Q: What is the target?

A: CheW from Burkholderiales, a coupling protein in bacterial chemotaxis. The site spans strands, neighbouring loops and the C-terminal helix, and the binder is a helical miniprotein of 63 residues. All structures and outcomes here are computed, so better and worse reflect predictions rather than measured affinity.

Q: The target sequence is: MKLAQGILCGSWALAFPFDWARQIVDSFELSPIPKAPIWLLGGANVDGNIVPVIDLRVYLGDSTASKTQHQRLLIGGLSATQSSADTTGDAIAIAFEGLPQQLGYEPQTLTYADVLPARLRELCVGVGKNAAGHEFLEIDAERLLAALSDELSRA

The starting binder, our first working design, is: MKEEYIKKSEKTEEFFKQMYKQKKQLLKKKNRKNKSIYKLYLFFYKQALKEKEEYKKKLKKLQ

Predicted structure:
Amino acid sequence: MKLAQGILCGSWALAFPFDWARQIVDSFELSPIPKAPIWLLGGANVDGNIVPVIDLRVYLGDSTASKTQHQRLLIGGLSATQSSADTTGDAIAIAFEGLPQQLGYEPQTLTYADVLPARLRELCVGVGKNAAGHEFLEIDAERLLAALSDELSRA
Amino acid sequence: MKEEYIKKSEKTEEFFKQMYKQKKQLLKKKNRKNKSIYKLYLFFYKQALKEKEEYKKKLKKLQ
């Protein structure tokens, strides 16, 4: 059984495994950076650690992109077993709305990948269900970071 | 309006200074396991530095 943090990004229910998803932050101050891609909201100081803040809903091209008031950050980075010093330099934040959901699930193969947006299809490695039977798309954090960094190189 | 711009500029400068101090060692290390996150932080740092320099130029013009 896999454990993950489930969040909603626009119309998409996404799961981020706990070995990457470390923390939920309810209060933060965003420092925008001009001329960044619209999905890179800026930086936030999270307990002294300044991390980039990603609007994954915007990155995925969700057409319902209104002026969202992001309520929370999902802080993710390498390995939860590393010291806080290791996380200072390699963490990012995913902004999202609403409440997170902790998930325990058995990973299943995604059978409907071709109906997903191309960017989301590239990130998904499986699908799981919460206790109520709702599906969450499992996100590969390394693929996410690679996709974001590749887009920054081309910008 | 000018007063609000100056306050925002000062807050942004402090953010960039803190970010640079915090990420300096990460940006010196070429961690091959974390190439993607290194590129993300490098872009973030470079843009913050550019913004700091642009703010310095604007502040000199206001003086």

How do they meet?

A: Binder helix 1 lies against target S31 and the stretch from G48 to I50. Helix 2 reaches from the target's C-terminal helix, past P52 and A91, to the loop around I33.

Q: The first mutant combines Q18L, K39Q and F44N. Binder Q18 grazes target I50, K39 rests on S149, and F44 covers I33, G42, G43 and I50. What happens?

A: It is a poorer predicted binder, with no reliable placement. Polar asparagine may suit that greasy patch badly, but the swaps cannot be separated.

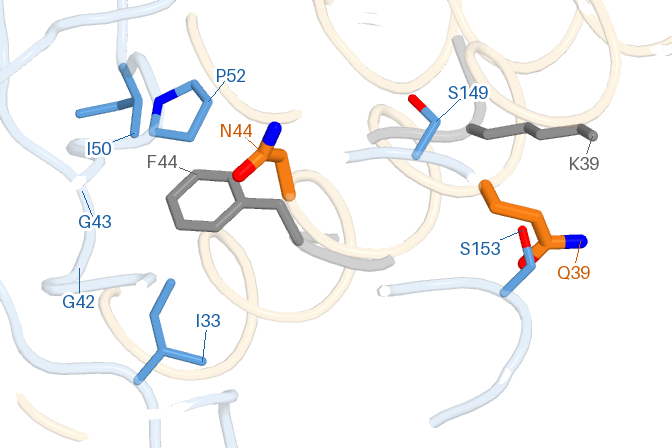
F44N and K39Q near target I33, I50 and S149, with old side chains gray, new ones orange and target residues blue. Here and below, any dashes link polar atoms that lie close in one sampled model; a bond that most other predictions lack is treated as absent in the text.

Q: What about Q18N alone, shortening that helix 1 side chain at the edge of target I50?

A: A predicted loss, and the binding mode becomes uncertain. So faint a contact does not explain it, though asparagine is less favorable in helices than glutamine.

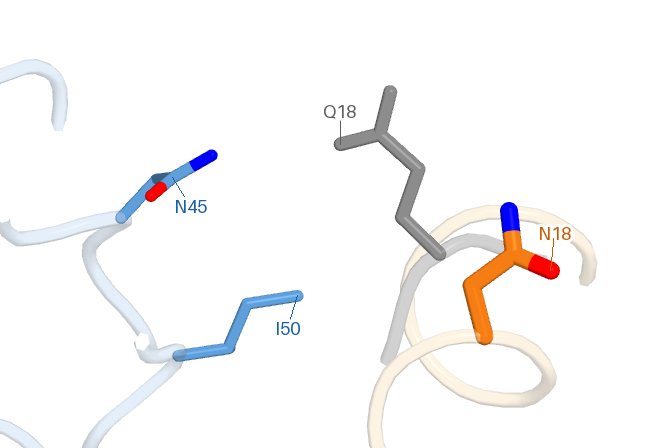
Q18N with target N45 and I50.

Q: Binder Y41, in helix 2, lies against target P52, G89 and D90 and hydrogen-bonds to the A91 backbone. How does Y41N do?

A: It underperforms in silico and finds no convincing position. Asparagine is probably too short to fill the space or reach that backbone.

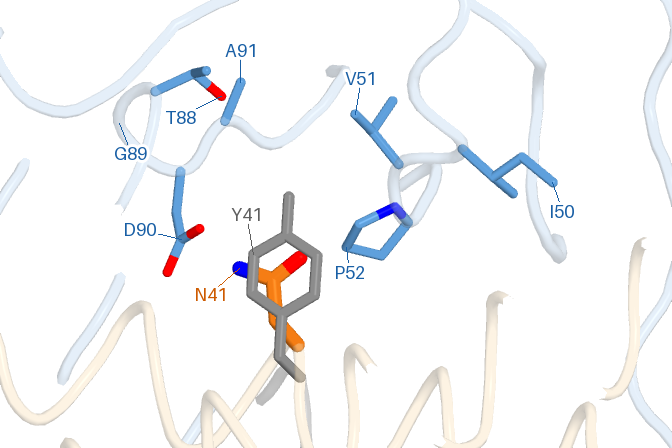
Y41N with target P52, G89, D90 and A91.

Q: Next come F43W and E54D. Binder F43 sits among target A36, P37, L40 and L152, while E54 forms a salt bridge with K35.

A: The prediction hardly moves. Tryptophan keeps the same neighbours, and the shorter aspartate loses the bridge. The nonpolar patch seems to accept a larger ring, and the bridge looks dispensable.

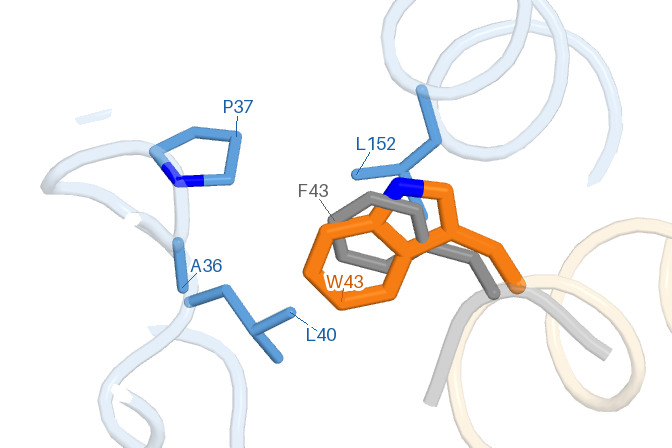
F43W with target A36, P37, L40 and L152.

Q: Binder K11, in helix 1, has a salt bridge to target E29. And K11Y?

A: It comes out level in silico. Tyrosine finds no lasting partner and binder Q22 slips off target N49, so both contacts probably contribute little.

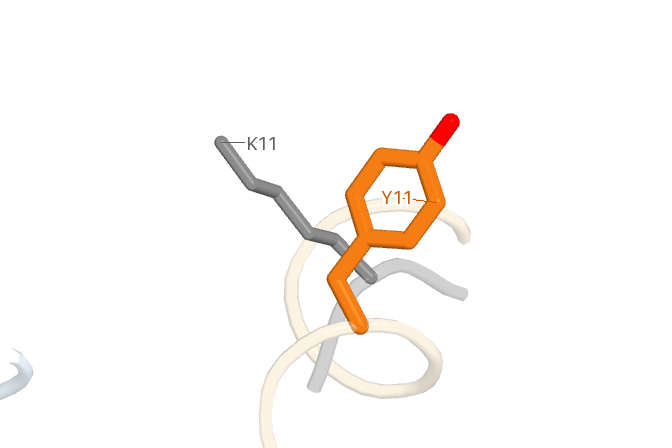
K11Y, with the old binder laid onto the new pose and no target residue close enough to draw.

Q: Now K23R, K39R and E51K. Binder K23 hydrogen-bonds to target N49 and the I50 backbone, K39 touches S149, and E51 touches P34.

A: This mutant is a poorer predicted binder and cannot be placed with confidence. Arginine may not fit the bonding geometry at 23, or lysine at 51 may be repelled by target K35.

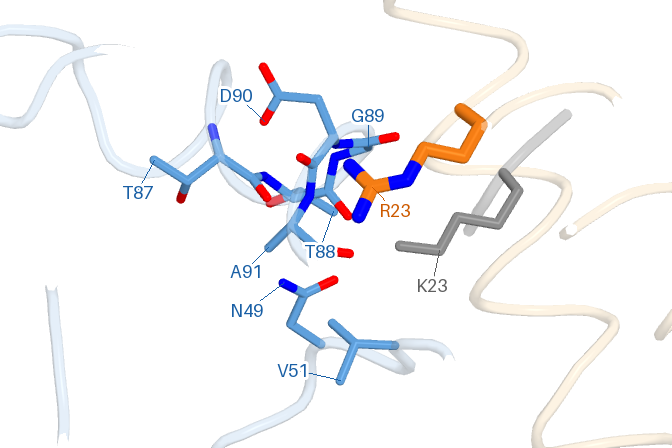
K23R laid onto the earlier design's pose, with target N49, V51, T88 and G89.

Q: What if binder E51, against target P34, takes a nonpolar swap, E51L?

A: No predicted change to speak of. Leucine also rests on P34, suggesting that this contact needs carbon atoms more than charge.

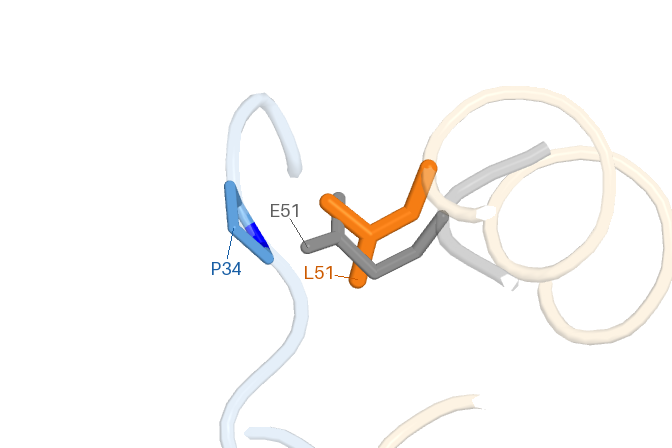
E51L with target P34.

Q: Take F44H with Q47K. Binder F44 covers target I33, G42, G43 and I50, and Q47 also leans on I33.

A: The pair gives a predicted loss, with no dependable pose. A polar ring and a new charge may both be unwelcome beside the target's isoleucine.

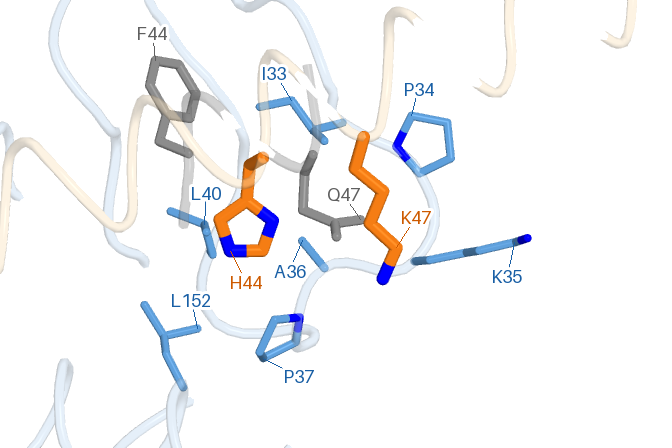
F44H and Q47K laid onto the earlier design's pose, with target I33, P34 and K35.

Q: And F15R, I37L and K39M? Binder F15 lies over target S31, G43 and I50, I37 meets D90, A91 and I92, and K39 meets S149.

A: It underperforms in silico, leaving the arrangement unresolved. Burying arginine's charge is a plausible cause, though the other swaps could contribute.

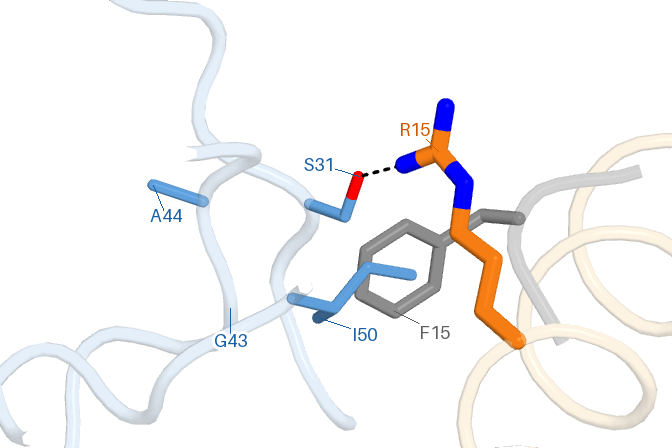
F15R with target S31, G43, A44 and I50.

Q: Another mutant has F15L, S36K and Q47F. Besides F15 on that same patch, binder S36 sits against target L145 and A146, and Q47 against I33.

A: A predicted loss, without a trustworthy complex. Leucine lacks the flat ring that can lie over a glycine, while lysine and phenylalanine may crowd their neighbours. No single swap can be blamed.

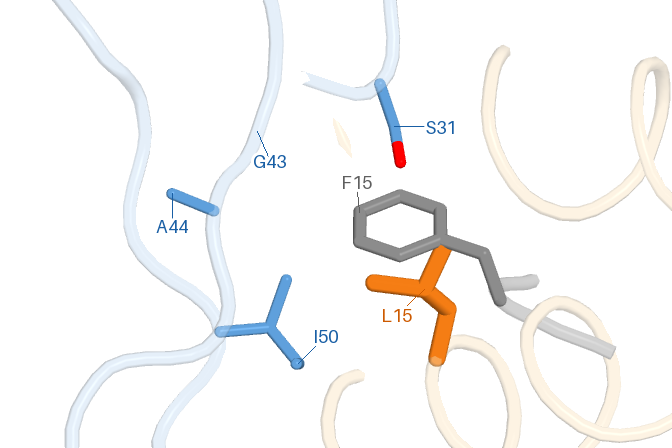
F15L with target S31, G43, A44 and I50.

Q: What does F44A do, trimming the binder ring that covers target I33, G42, G43 and I50?

A: It brings a large predicted gain and becomes the working design. Alanine touches only I33, but binder F16 now reaches target S31, P32 and G42. The K11 salt bridge and Q22's contact with target N49 disappear. The old ring probably kept helix 1 from settling closer, and alanine makes room without the polarity of asparagine or histidine.

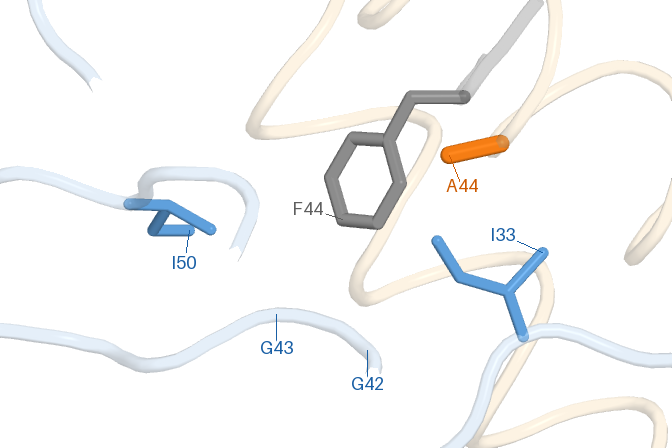
F44A with target I33, G42, G43 and I50.

Q: On that background come L26M, S36N and L40I. Binder L26 touches target T87, T88 and G89, S36 touches L145, and L40 touches P52, L148, S149 and L152.

A: In silico it is a draw. Asparagine adds contact with A146 and a hydrogen bond to S149, but methionine keeps only G89, isoleucine loses L148, and binder Y41 gives up a bond to the G89 backbone. These effects may cancel.

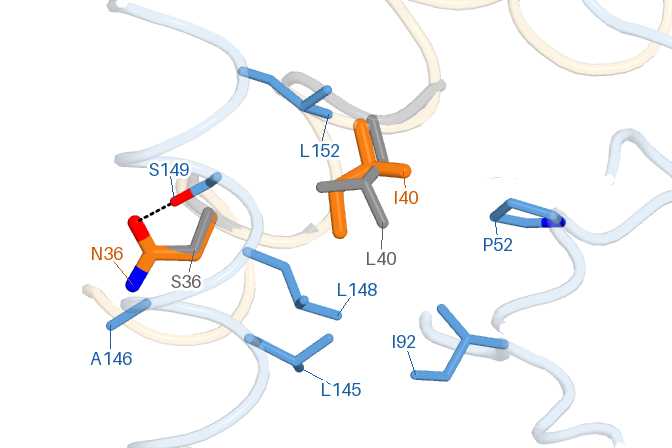
L40I and S36N with target P52, L145, A146, S149 and L152.

Q: How about M19K, Q22N and Y41R? Binder M19 lies on target I50 and V51, Q22 bonds to the G48 and I50 backbones, and Y41 rests on P52 while bonding to the G89 and A91 backbones.

A: A large predicted loss, and no clear pose emerges. Charges now face nonpolar surface, and asparagine may fall short of the backbone, so several anchors are probably disturbed together.

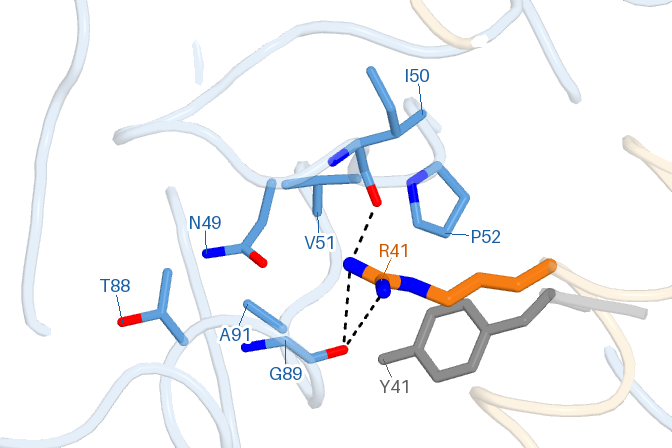
Y41R with target P52, G89 and A91.

Q: S36N appears again, with I37M. Binder S36 touches target L145, and I37 meets D90, A91, I92 and L145.

A: This is a better predicted binder, and both swaps carry forward. Asparagine again reaches A146 and bonds to S149, and methionine keeps isoleucine's partners, although binder L40, Y41 and F43 shed some contact. The new bond and a more flexible neighbour may work together, but neither swap is isolated.

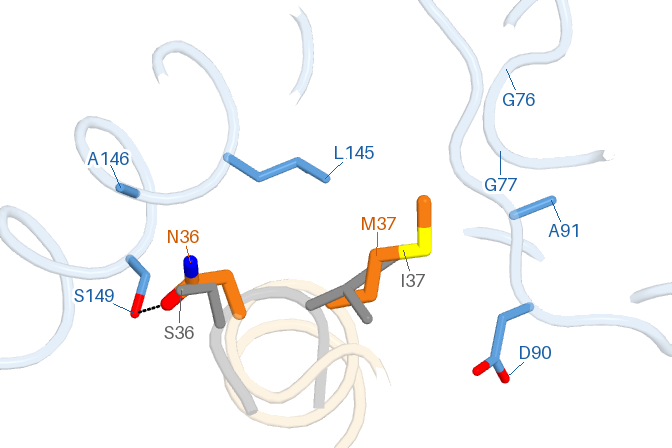
I37M and S36N with target D90, A91, L145, A146 and S149.

Q: Next are K33Y, F43Y and K50E, all in helix 2. Binder K33 only brushes target D90, F43 sits among A36, P37, L40 and L152, and K50 has no stable partner.

A: The mutant outperforms in silico, and all three swaps join the working design. Binder Y33 hydrogen-bonds to target W20 and nestles against it, L78, E142 and L145. Y43 keeps the same neighbours, and E50 stays free. Binder F15 gains target N45, while binder L40 leaves P52. The extra surface covered by Y33 is the likeliest reason, though it is never tried alone.

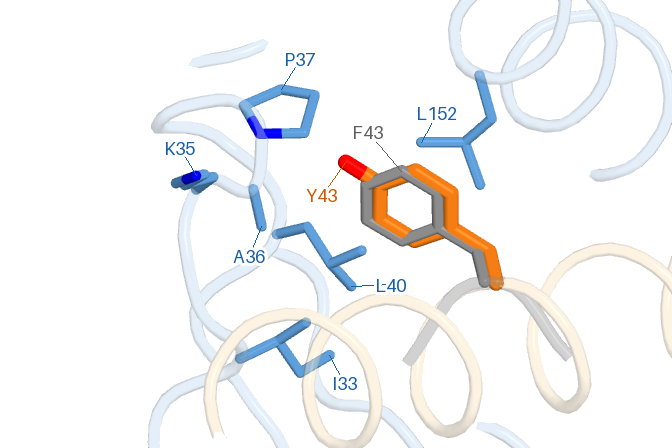
F43Y with target A36, P37, L40 and L152.

Q: What of E10R, K39R and Y41F? Binder E10 has no regular contact, K39 rests on target S149, and Y41 touches P52 and bonds to the A91 backbone.

A: It is a far poorer predicted binder. R10 stays free, R39 gains a salt bridge to target D150, and F41 keeps P52 but loses the hydrogen bond. Other contacts shift, with binder F15 leaving target N45 and M19 leaving V51. The missing hydroxyl is the main suspect.

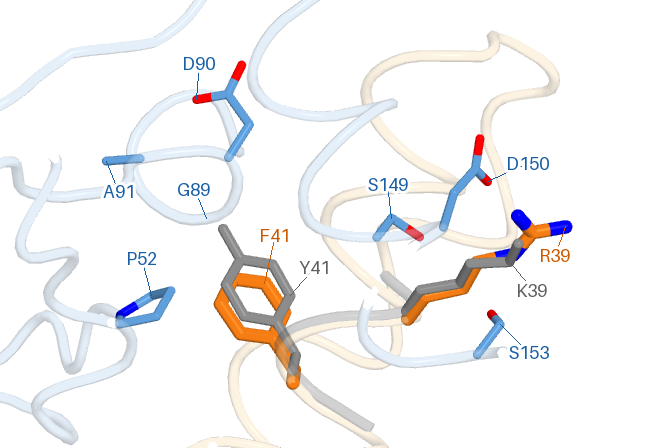
Y41F and K39R with target P52, A91, S149 and D150.

Q: And K39R by itself, replacing the binder lysine on target S149?

A: The predicted result is unchanged. Arginine only skims target S149, D150 and S153. Its tolerance here points to Y41F, or possibly E10R, as the cause of the previous loss.

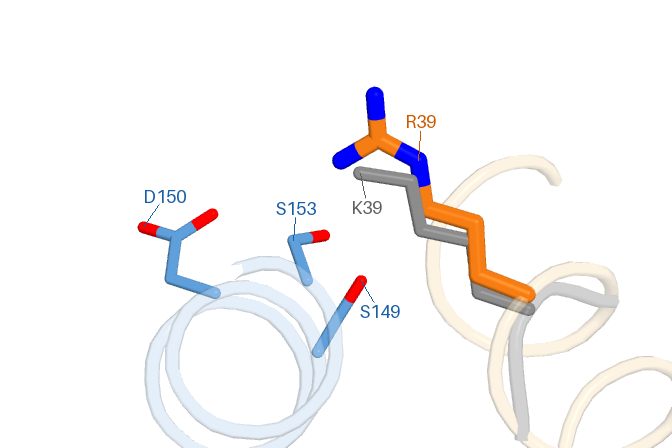
K39R with target S149, D150 and S153.

Q: Consider A48M and E51D. Binder A48 just grazes target P34, and E51 rests against it.

A: It underperforms in silico by a wide margin. Both new residues touch P34 and binder L40 regains P52, but binder T12, F16 and M19 lose target P34, G42 and V51, respectively. Methionine's bulk may wedge helix 1 away, although aspartate, a weak helix former, could share the blame.

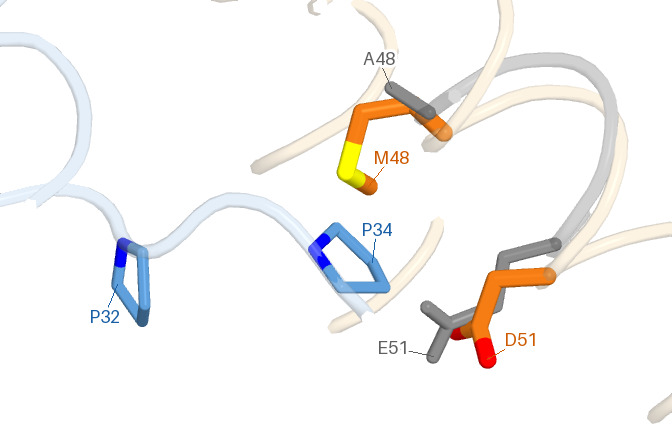
A48M and E51D with target P32 and P34.

Q: What about K39R with L40I? Both binder residues touch target S149, and L40 also meets L152.

A: Neither a predicted gain nor a loss. Arginine stays on S149, and isoleucine keeps both partners while adding P52. Either branched nonpolar residue seems to serve.

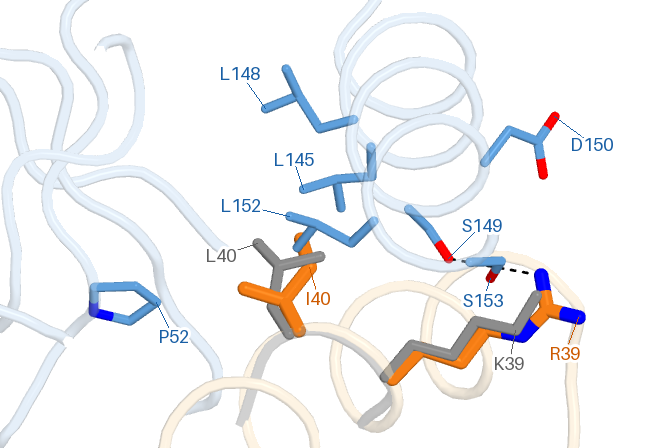
L40I and K39R with target P52, S149 and L152.

Q: Which design is best overall?

A: The one carrying K33Y, S36N, I37M, F43Y, F44A and K50E. It is a far better predicted binder than the start, with a confidently modelled interface.

Its sequence is: MKEEYIKKSEKTEEFFKQMYKQKKQLLKKKNRYNKNMYKLYLYAYKQALEEKEEYKKKLKKLQ

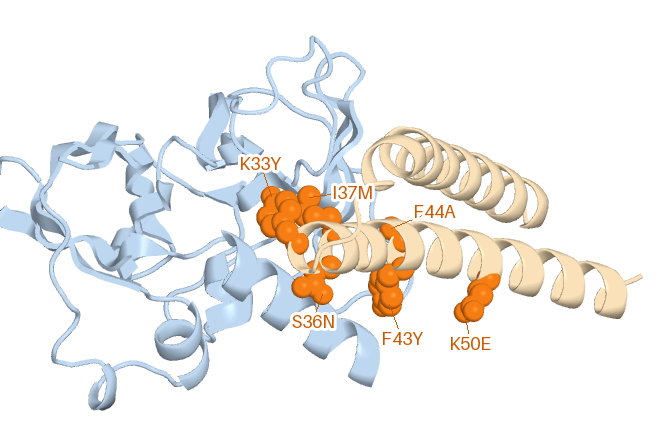
The final complex, with the target pale blue, the binder pale orange and side chains that differ from the start as orange spheres.

Q: So what does this target want from a binder?

A: The predictions favor binder F15 and F16 lying over target S31, G42 and G43, with a small alanine at binder 44 leaving room. Along target G48 to V51, they favor keeping nonpolar M19 and the hydrogen-bonding Q22 and K23. Binder 41 appears to need tyrosine, with its ring on target P52 and its hydroxyl at the A91 backbone.

Toward the target's C-terminal helix, the favored binder set is Y33 beside target W20, N36 bonding to S149, M37 against A91 and L145, leucine or isoleucine at 40, and an aromatic at 43. Much of this evidence comes from combined swaps.

Salt bridges at the rim seem to matter little. The predictions argue against asparagine at binder 18, polar or charged replacements at 15, 19 and 44, losing tyrosine at 41, and added bulk at 48 paired with aspartate at 51.